Side-chain changes in a nanobody modelled against an HPF/RaiA family protein

The target was an HPF/RaiA family ribosome-associated protein from Cytophagales, or possibly one domain of it: MKIEFHTEKDANGGKKSADSYIYKIESALEPFREVITHLDAHLSDEDPAHTGVNTKKCKLEIRLENRKPIAVTDQSDTYEKAIDNALIKLTASLNDFG

The starting nanobody, numbered sequentially rather than by an antibody scheme, was: QVQLQESGGGLVQAGGSLRLSCTVSGRTSGFIILGWFRQAAGKGREFVAAMPWISGRTYHTDSVKGRFTISKDSAKNTMYLQMNSLKPEDTAVYYCAHLRYDPFSRDPFIPTNWGQGTQVTVSS

A model of the two together, with the target as the first chain:
């Protein structure tokens, strides 16, 4: 499984935070690592409704051998929560039929 | 849905070995996770082992590590549980199960359907 991790310039507090997020993603997807060929992770800070609340967005997109790609998103008050919730959605999609 | 049929249970003395089989039929996509649970008399079902079908990675509960090995034969659509160094505490009905994965649960392998079970009895 090849992971490409993309953050907005203000999406994390530094290189150690990005390594921590990558580790979290790898650990959460470990049972599926051989069926996932590629994963793109995008972190961004978005506030389209100008609420100042839950502005941290995570988008995960995976490519699977001989199957349609799966993409999920979540938006929360922290990147850690957005990543966790996106991973829950992604594993739920992987658990379903496939 | 996946259909599951266990076999291979029986009576064995402590220290002995058994191999359980689970024949898998119906839809077996590459994302299926299969595993074994067991239920001792008067207790709930507990996790024993899991294996994502395509990858063949194995996960075992601590009390059976080094003694039990989950494996598969893809040509026969069959999953196995090799049980060595059996103890009376291993006495239970063993169930083959289709599992969902939740990485954030304390018990991350969650059964969705089961076979009918096979009795394993380990005598002193």
């Amino acid at each position: 499984m090849k992971i490409e991790f993309h953050t907005e310039k203000d999406a994390n507090g530094g290189k150690k935070s990005a390594d921590s997020y990558i580790y979290k993603i790898e650990s959460a997807l470990e049972p599926f690592r051989e069926v996932i060929t590629h994963l793109d992770a995008h972190l961004s800070d978005e506030d389209p409704a100008h609420t100042g609340v839950n502005t941290k967005k995570c988008k995960l997109e995976i490519r699977l051998e001989n199957r349609k790609p799966i993409a999920v998103t979540d938006q929360s008050d922290t990147y850690e929560k957005a990543i966790d919730n996106a991973l829950i959605k992604l594993t739920a999609s992987l658990n379903d039929f496939g | 849905q996946v259909q599951l049929q266990e076999s291979g249970g029986g009576l064995v003395q402590a220290g002995g070995s058994l191999r359980l089989s689970c024949t898998v039929s119906g839809r077996t996509s590459g994302f299926i996770i299969l595993g074994w649970f067991r239920q001792a008399a008067g207790k709930g079902r507990e996790f024993v082992a899991a294996m994502p079908w395509i990858s063949g990675r194995t996960y075992h509960t601590d009390s059976v590590k080094g003694r039990f090995t989950i494996s598969k034969d893809s040509a026969k659509n069959t999953m196995y549980l090799q049980m060595n160094s059996l103890k009376p505490e291993d006495t239970a009905v063993y169930y083959c199960a289709h599992l969902r994965y939740d990485p954030f649960s304390r018990d991350p392998f969650i059964p969705t359907n089961w076979g009918q079970g096979t009795q394993v009895t380990v005598s002193s």

All structures and effects on binding described here were computed, and none was measured.

In the Gly30Arg variant, the binder's predicted hold on the target was stronger. Gly30, in CDR1, had only grazed target Arg67, whereas the arginine formed a salt bridge with target Glu65. The gain may have come from having a side chain long enough to reach the target, and did not necessarily depend on its charge. This variant became the template, the design on which subsequent changes were made.

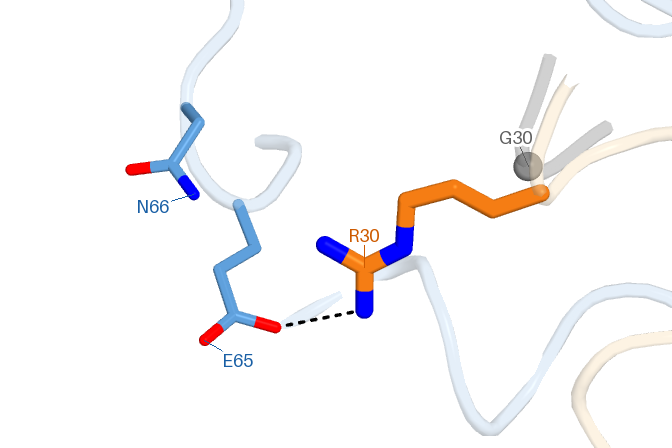
Gly30Arg near target Glu65 and Asn66, with the old side chain in gray, the new one in orange and target residues in blue. Here and below, any dashes link polar atoms that lie close in one sampled model; the discussion ignores those that don't recur across predictions.

In terms of predicted binding, the Tyr59Val variant was severely impaired. Tyr59, in CDR2, had hydrogen-bonded to target Glu30, while valine kept no consistent contact. A short aliphatic side chain has neither the reach nor the hydroxyl to engage that carboxylate, and a new contact between binder Ser29 and target Phe97 apparently did not compensate. Tyr59 was retained.

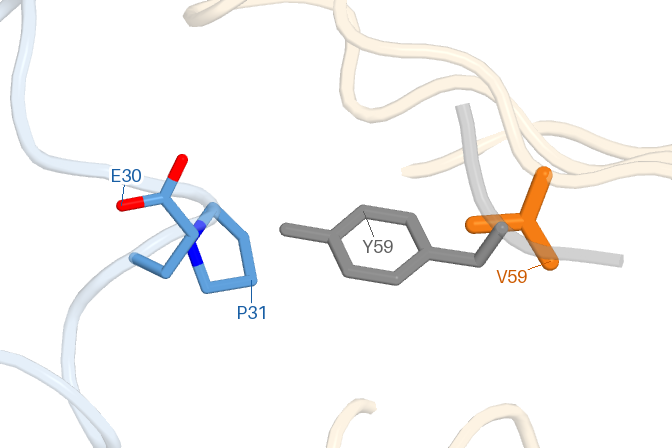
Tyr59Val with target Glu30 and Pro31.

The combination of Ile33Pro, Pro52Phe and Ser105Thr greatly compromised predicted affinity. In the template, Ile33 of CDR1 lay against target Phe32, Pro52 of CDR2 lay against target Pro31, and Ser105 of CDR3 made no lasting contact. The variant could not be placed reliably on the target, so its contacts were unknown. Moving a proline and adding a bulky ring might have distorted the loops, but no single change could be blamed, and none was kept.

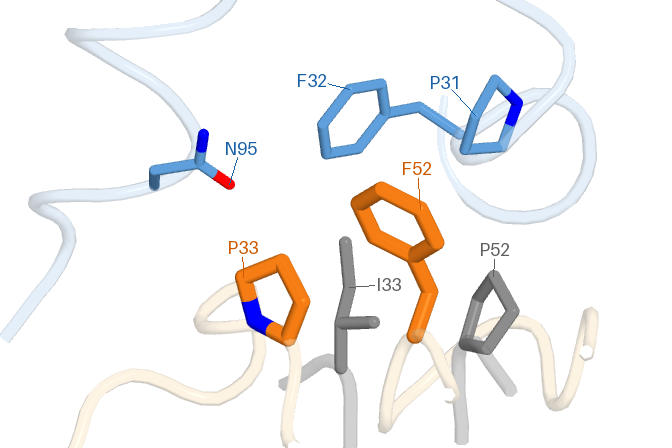
Pro52Phe and Ile33Pro with target Pro31, Phe32 and Asn95.

Relative to the template, Ile33Gln, Pro52His and Arg57Thr together sharply reduced predicted binding. Again, no dependable complex was obtained. The first two changes put polar groups where nonpolar side chains had met target Phe32 and Pro31. The third removed a CDR2 arginine that formed salt bridges with target Glu30 and Glu34, despite lying close to the positively charged target Arg33. Any of these could have contributed, and the template was left as it was.

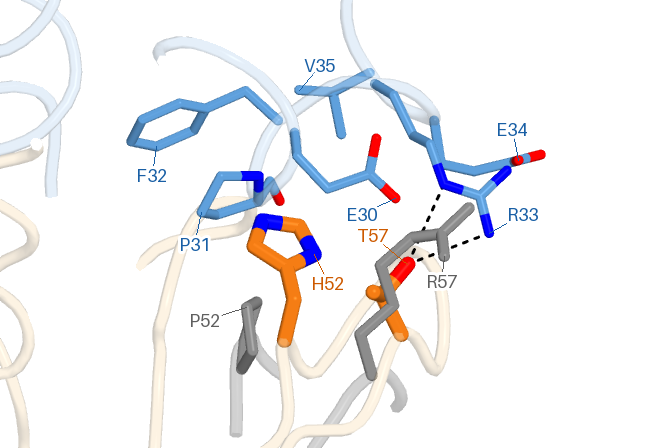
Arg57Thr and Pro52His beside the target stretch from Glu30 to Val35.

With Thr28Ile, Pro52Met and Asp107Asn, the computed affinity of the binder rose. Positions 28 in CDR1 and 107 in CDR3 made no steady contact before or after. Met52 preserved the contact with target Pro31 and extended to Phe32, a nonpolar surface suited to a flexible, hydrophobic side chain. Nearby, binder Arg57 gained contact with Pro31 and binder Ile33 lost Phe32.

CDR1 contacts also shifted: Ser29 lost its hydrogen bond to the backbone of target Phe97, Phe31 lost contact with target Arg67, and Arg30 now lay near that like-charged residue. Met52 was a plausible source of the gain, but it was not tested alone. All three changes entered the template.

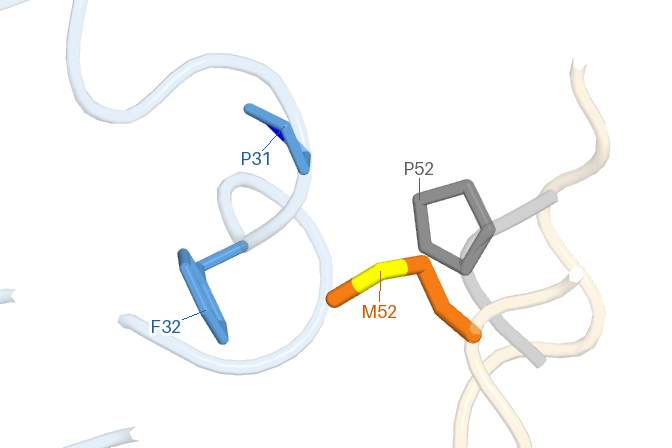
Pro52Met with target Pro31 and Phe32.

In the variant carrying Met52Tyr, Ile54Lys and Arg57Lys, the modelled hold on the target was far weaker. These CDR2 changes replaced the methionine lying over target Pro31 and Phe32, an isoleucine that just brushed target Val35, and the arginine paired with target Glu30 and Glu34. Lysine keeps the positive charge but lacks the broad guanidinium group that helps arginine span carboxylates. With no trustworthy binding geometry, this explanation could not be separated from the effects of the other changes. The variant was discarded.

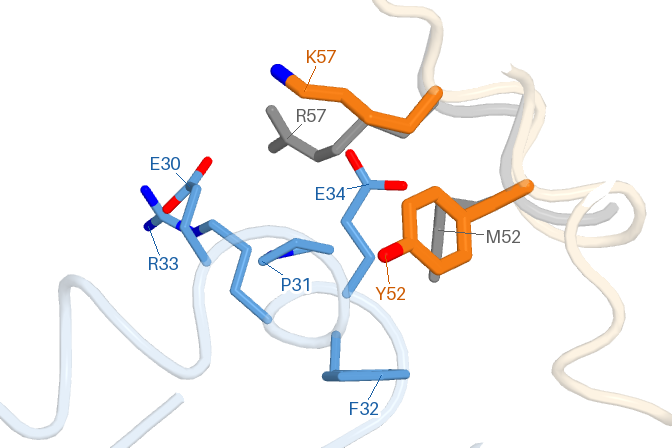
Arg57Lys and Met52Tyr beside the target stretch from Glu30 to Glu34.

Predicted binding of the Arg30Tyr, Phe31Trp and Met52Lys variant was heavily impaired. In the template, Arg30 rested against target Arg67 and Phe97, and Phe31 sat among target Val35, Leu64, Leu94 and Phe97. Larger rings may have crowded this largely hydrophobic patch, while Lys52 introduced a charge where methionine had covered target Pro31 and Phe32. The position of the binder was too uncertain to distinguish these possibilities, and the changes were dropped.

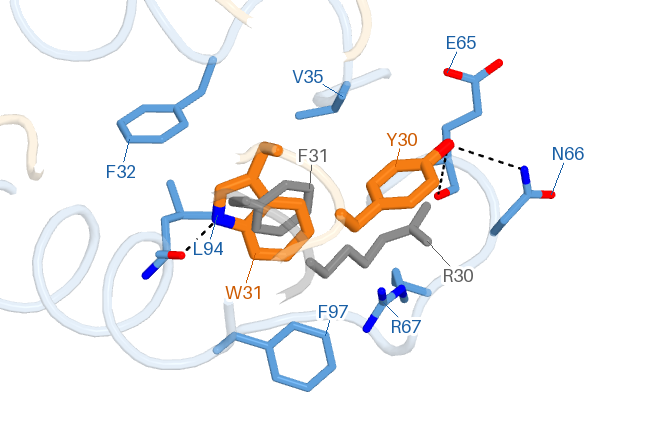
Phe31Trp and Arg30Tyr with target residues including Val35, Arg67, Leu94 and Phe97.

The Ile33Ser change strongly compromised the expected affinity for the target. By this stage Ile33 made only marginal contact with target Asn95. Serine made no steady contact, and binder Ser29 regained its hydrogen bond to the backbone of target Phe97. These small differences did not explain so large a loss; the isoleucine may instead have supported the binder's own loops. It stayed in the template.

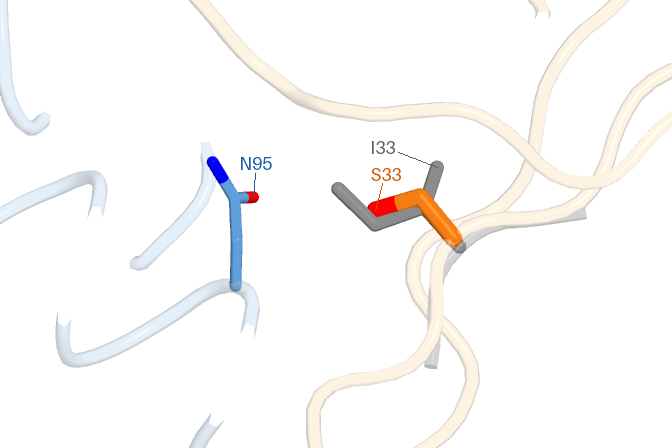
Ile33Ser with target Asn95.

The joint effect of Arg30Gly, Phe31Asn and Asn107Asp was a large reduction in predicted binding. Gly30 gave up the contact with target Phe97 and scarcely reached Arg67, while position 107 remained uninvolved. Asn31 hydrogen-bonded to the backbone of target Leu94 and still touched Phe97, but no longer covered Val35 or Leu64. Binder Arg57 also lost contact with target Pro31, as did binder Tyr101 with target Ala28. A hydrogen bond was probably a poor exchange for hydrophobic burial, although the accompanying reversions prevented a firm assignment to Phe31Asn. None of the changes was adopted.

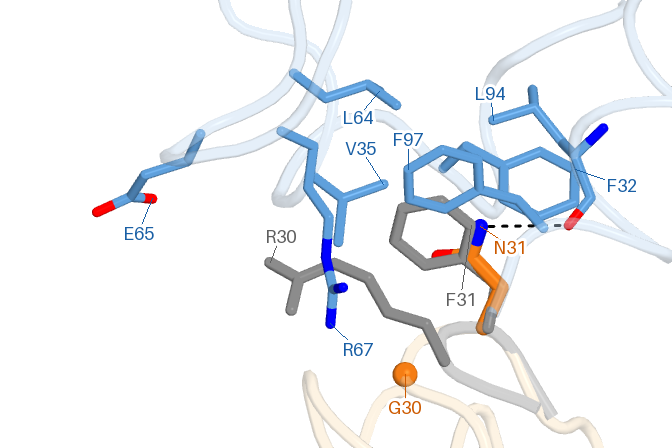
Phe31Asn and Arg30Gly with target residues including Val35, Leu64, Arg67, Leu94 and Phe97.

With Tyr101Pro, the computed affinity fell steeply. Tyr101, in CDR3, had lain against target Ala28, Pro31, Phe32 and Thr91, hydrogen-bonding to the backbone of Ala28 and, through its own backbone, to target Asn95. No reliable arrangement was found for the variant. Proline lacks the aromatic ring, the hydroxyl and a backbone NH, so it probably could not reproduce these interactions. Tyr101 was retained.

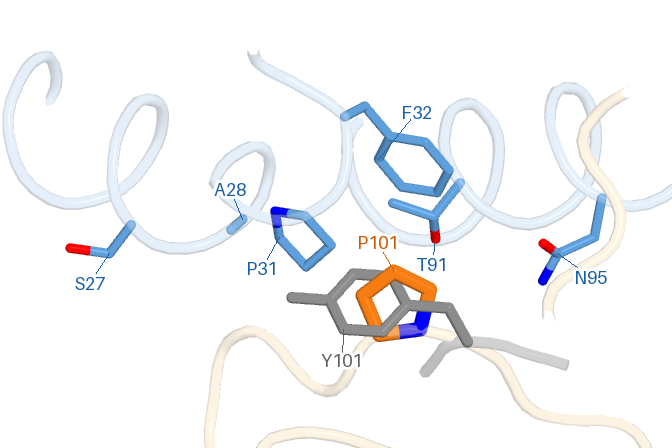
Tyr101Pro with target residues including Ala28, Pro31, Phe32, Thr91 and Asn95.

In the Arg30Leu variant, the binder's predicted grip on the target was stronger. Leucine lay against target Arg67 and Phe97, as arginine had, but without placing a positive charge beside Arg67. The earlier salt bridge to target Glu65 was no longer evident in the template, so there was apparently little to lose by removing the charge. The result suggested that this site favored nonpolar bulk, and Leu30 was carried forward.

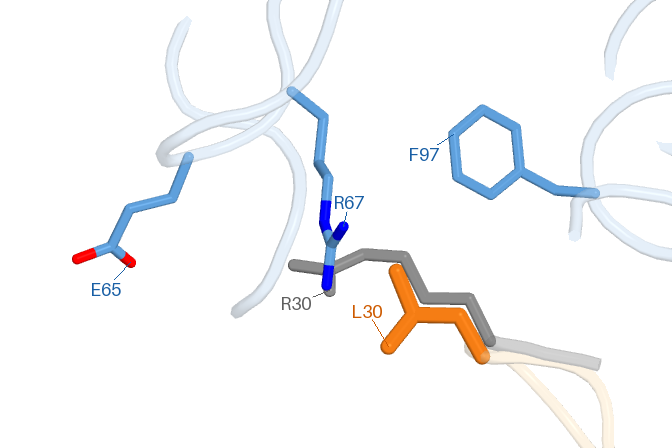
Arg30Leu with target Glu65, Arg67 and Phe97.

As to modelled binding, the Pro103Leu variant was greatly impaired. Pro103, in CDR3, had rested against the helical target residues Ala28 and Thr91. Leucine kept Ala28 but traded Thr91 for Leu87 and Ile88. Binder Phe104 in turn lost Leu87, and binder Tyr59 lost its close packing with target Glu30. The proline may have held the loop in a shape that seated its neighbors, a role that added hydrophobic surface could not replace. The change was rejected.

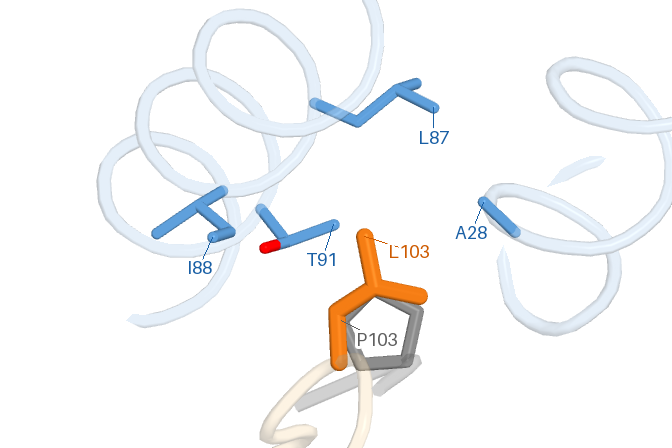
Pro103Leu with target Ala28, Leu87, Ile88 and Thr91.

The combination of Phe31Trp, Ser55Tyr and Pro103Leu severely compromised predicted affinity. Trp31 kept target Val35 and Phe97, gained Phe32 and Arg67, and hydrogen-bonded to the backbone of Leu94, but lost Leu64. In CDR2, Ser55 had only skimmed target Glu34, whereas Tyr55 lay against Glu34 and Val35 and hydrogen-bonded to Glu65. Leu103 added target Leu87 and Ile88 to the proline's contacts.

Elsewhere, binder Ser29 reached target Gly98, but binder Leu30, Arg57 and Tyr59 lost packing against target Phe97, Pro31 and Glu30, respectively. Because Pro103Leu had been very unfavorable alone, it may have accounted for the result, leaving the merits of the two aromatic changes unresolved. The template was unchanged.

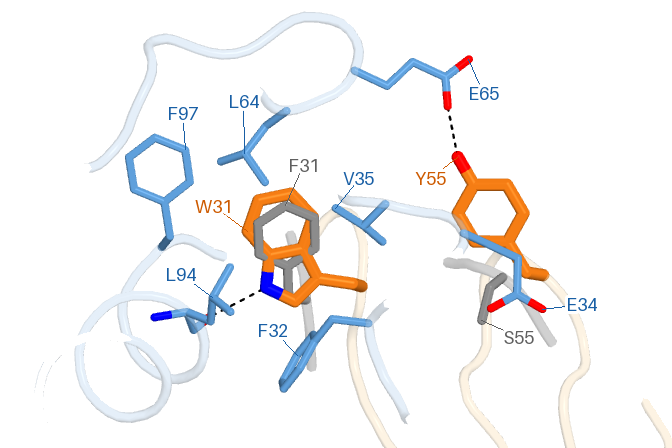
Phe31Trp and Ser55Tyr with target residues including Phe32, Glu34, Val35, Glu65 and Leu94.

Relative to the template, Leu30Met did essentially nothing to predicted binding. Methionine met target Arg67 and Phe97, as leucine had, and a backbone-to-backbone hydrogen bond with Phe97 appeared without a clear benefit. The two uncharged, similarly sized side chains seemed interchangeable here, and Leu30 was kept.

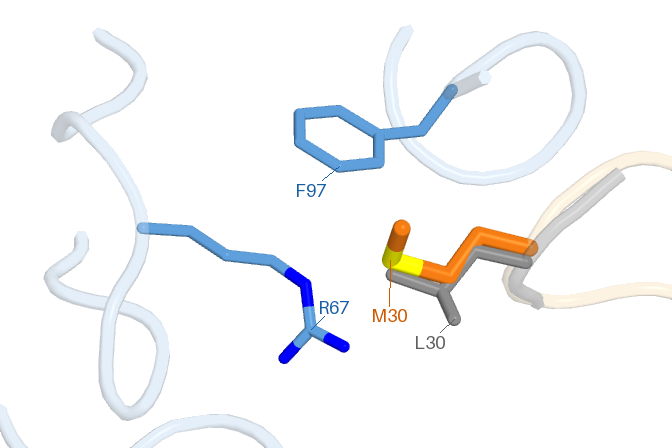
Leu30Met with target Arg67 and Phe97.

With Tyr101Phe, the expected affinity for the target fell. The ring still lay against target Pro31 and Phe32, and the backbone hydrogen bond to Asn95 persisted. However, the hydrogen bond to the backbone of Ala28 disappeared, along with packing against Ala28 and Thr91, and binder Arg57 lost Pro31. Since only the hydroxyl had been removed, that group probably helped anchor the ring against the target's helices. Tyrosine remained at this position.

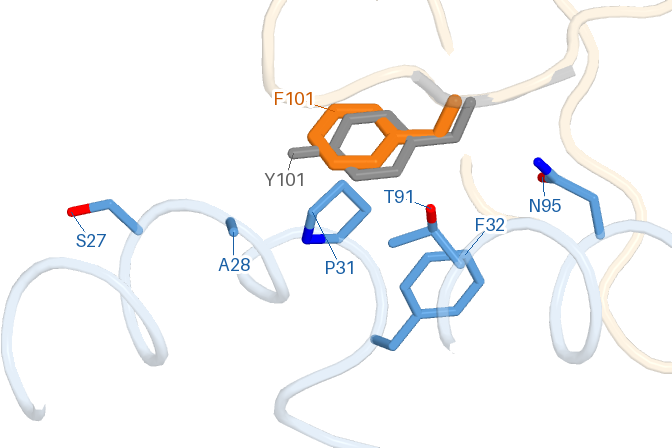
Tyr101Phe with target residues including Ala28, Pro31, Phe32, Thr91 and Asn95.

In the Tyr59Leu variant, the computed hold on the target was weaker. Tyr59 had hydrogen-bonded to target Glu30 and lain against Glu30 and Pro31, while leucine maintained no contact. Binder Arg57 also lost its packing against target Arg33, although binder Ser29 gained a hydrogen bond to the backbone of target Asn95. As with valine, an aliphatic side chain appeared unable to replace the tyrosine's reach and polar tip. The change was not kept.

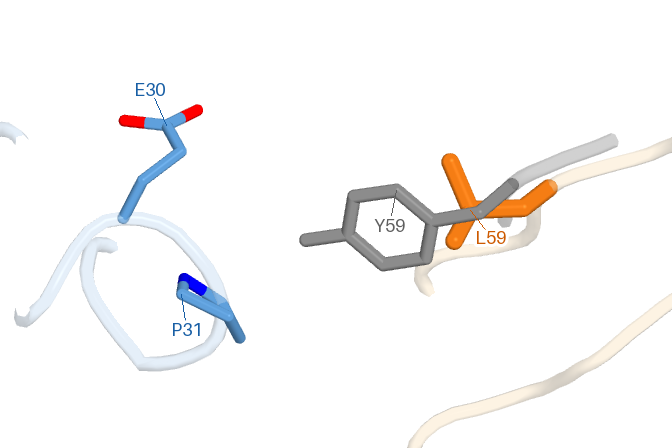
Tyr59Leu with target Glu30 and Pro31.

Predicted binding of the Pro103Thr variant was drastically impaired. Threonine retained the proline's contact with target Ala28 but lost Thr91. The effects spread further: binder Arg100 lost a salt bridge to target Asp96, binder Tyr101 its hydrogen bond to Ala28, and binder Arg57 its contact with target Pro31. That both a small polar residue and a larger hydrophobic one fared badly supported the inference that proline organized CDR3. Pro103 was retained.

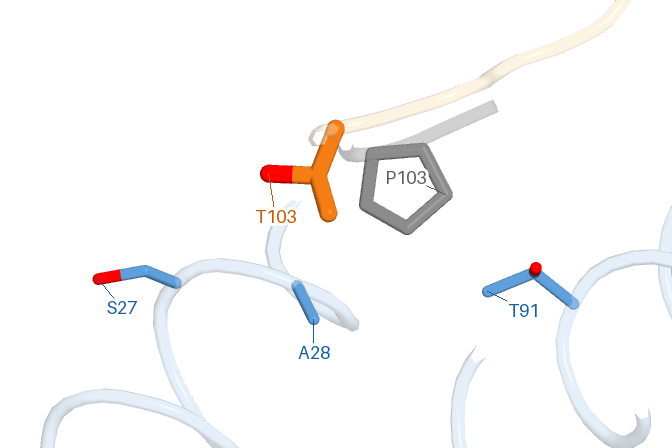
Pro103Thr with target Ser27, Ala28 and Thr91.

The best design overall was the template established by Arg30Leu. It differed from the starting nanobody by Thr28Ile, Gly30Leu, Pro52Met and Asp107Asn, had a confidently modelled interface, and was predicted to bind far better.

Its sequence was: QVQLQESGGGLVQAGGSLRLSCTVSGRISLFIILGWFRQAAGKGREFVAAMMWISGRTYHTDSVKGRFTISKDSAKNTMYLQMNSLKPEDTAVYYCAHLRYDPFSRNPFIPTNWGQGTQVTVSS

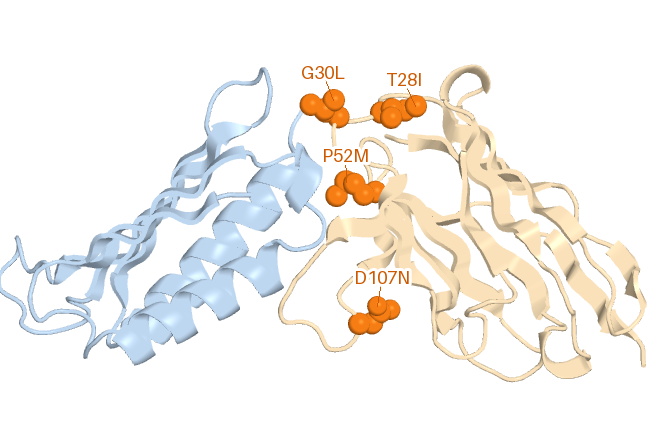
The final complex, with the target in pale blue, the binder in pale orange and side chains that differ from the start as orange spheres.

Overall, the predictions favored hydrophobic coverage of this target, secured by well-placed polar groups. In CDR1, they favored leucine or methionine at position 30 against target Arg67 and Phe97, with Phe31 among target Val35, Leu64, Leu94 and Phe97. In CDR2, they favored Met52 over target Pro31 and Phe32, Arg57 paired with target Glu30 and Glu34, and Tyr59 hydrogen-bonded to Glu30. The evidence for positions 31, 52 and 57 came only from combined changes. In CDR3, they favored Tyr101, including its hydroxyl, and Pro103 against target Ala28 and Thr91. Arg100, at target Asn95 and Asp96, and Phe104, at target Asp84, Leu87 and Ile88, completed the interface but were never varied.

The predictions argued against a positive charge beside target Arg67, aliphatic replacements for Tyr59, and loss of Tyr101 or Pro103. They also disfavored exchanging Ile33 for serine, even though it hardly touched the target, and gave no reason to pursue new contacts at the expense of those made by neighboring residues.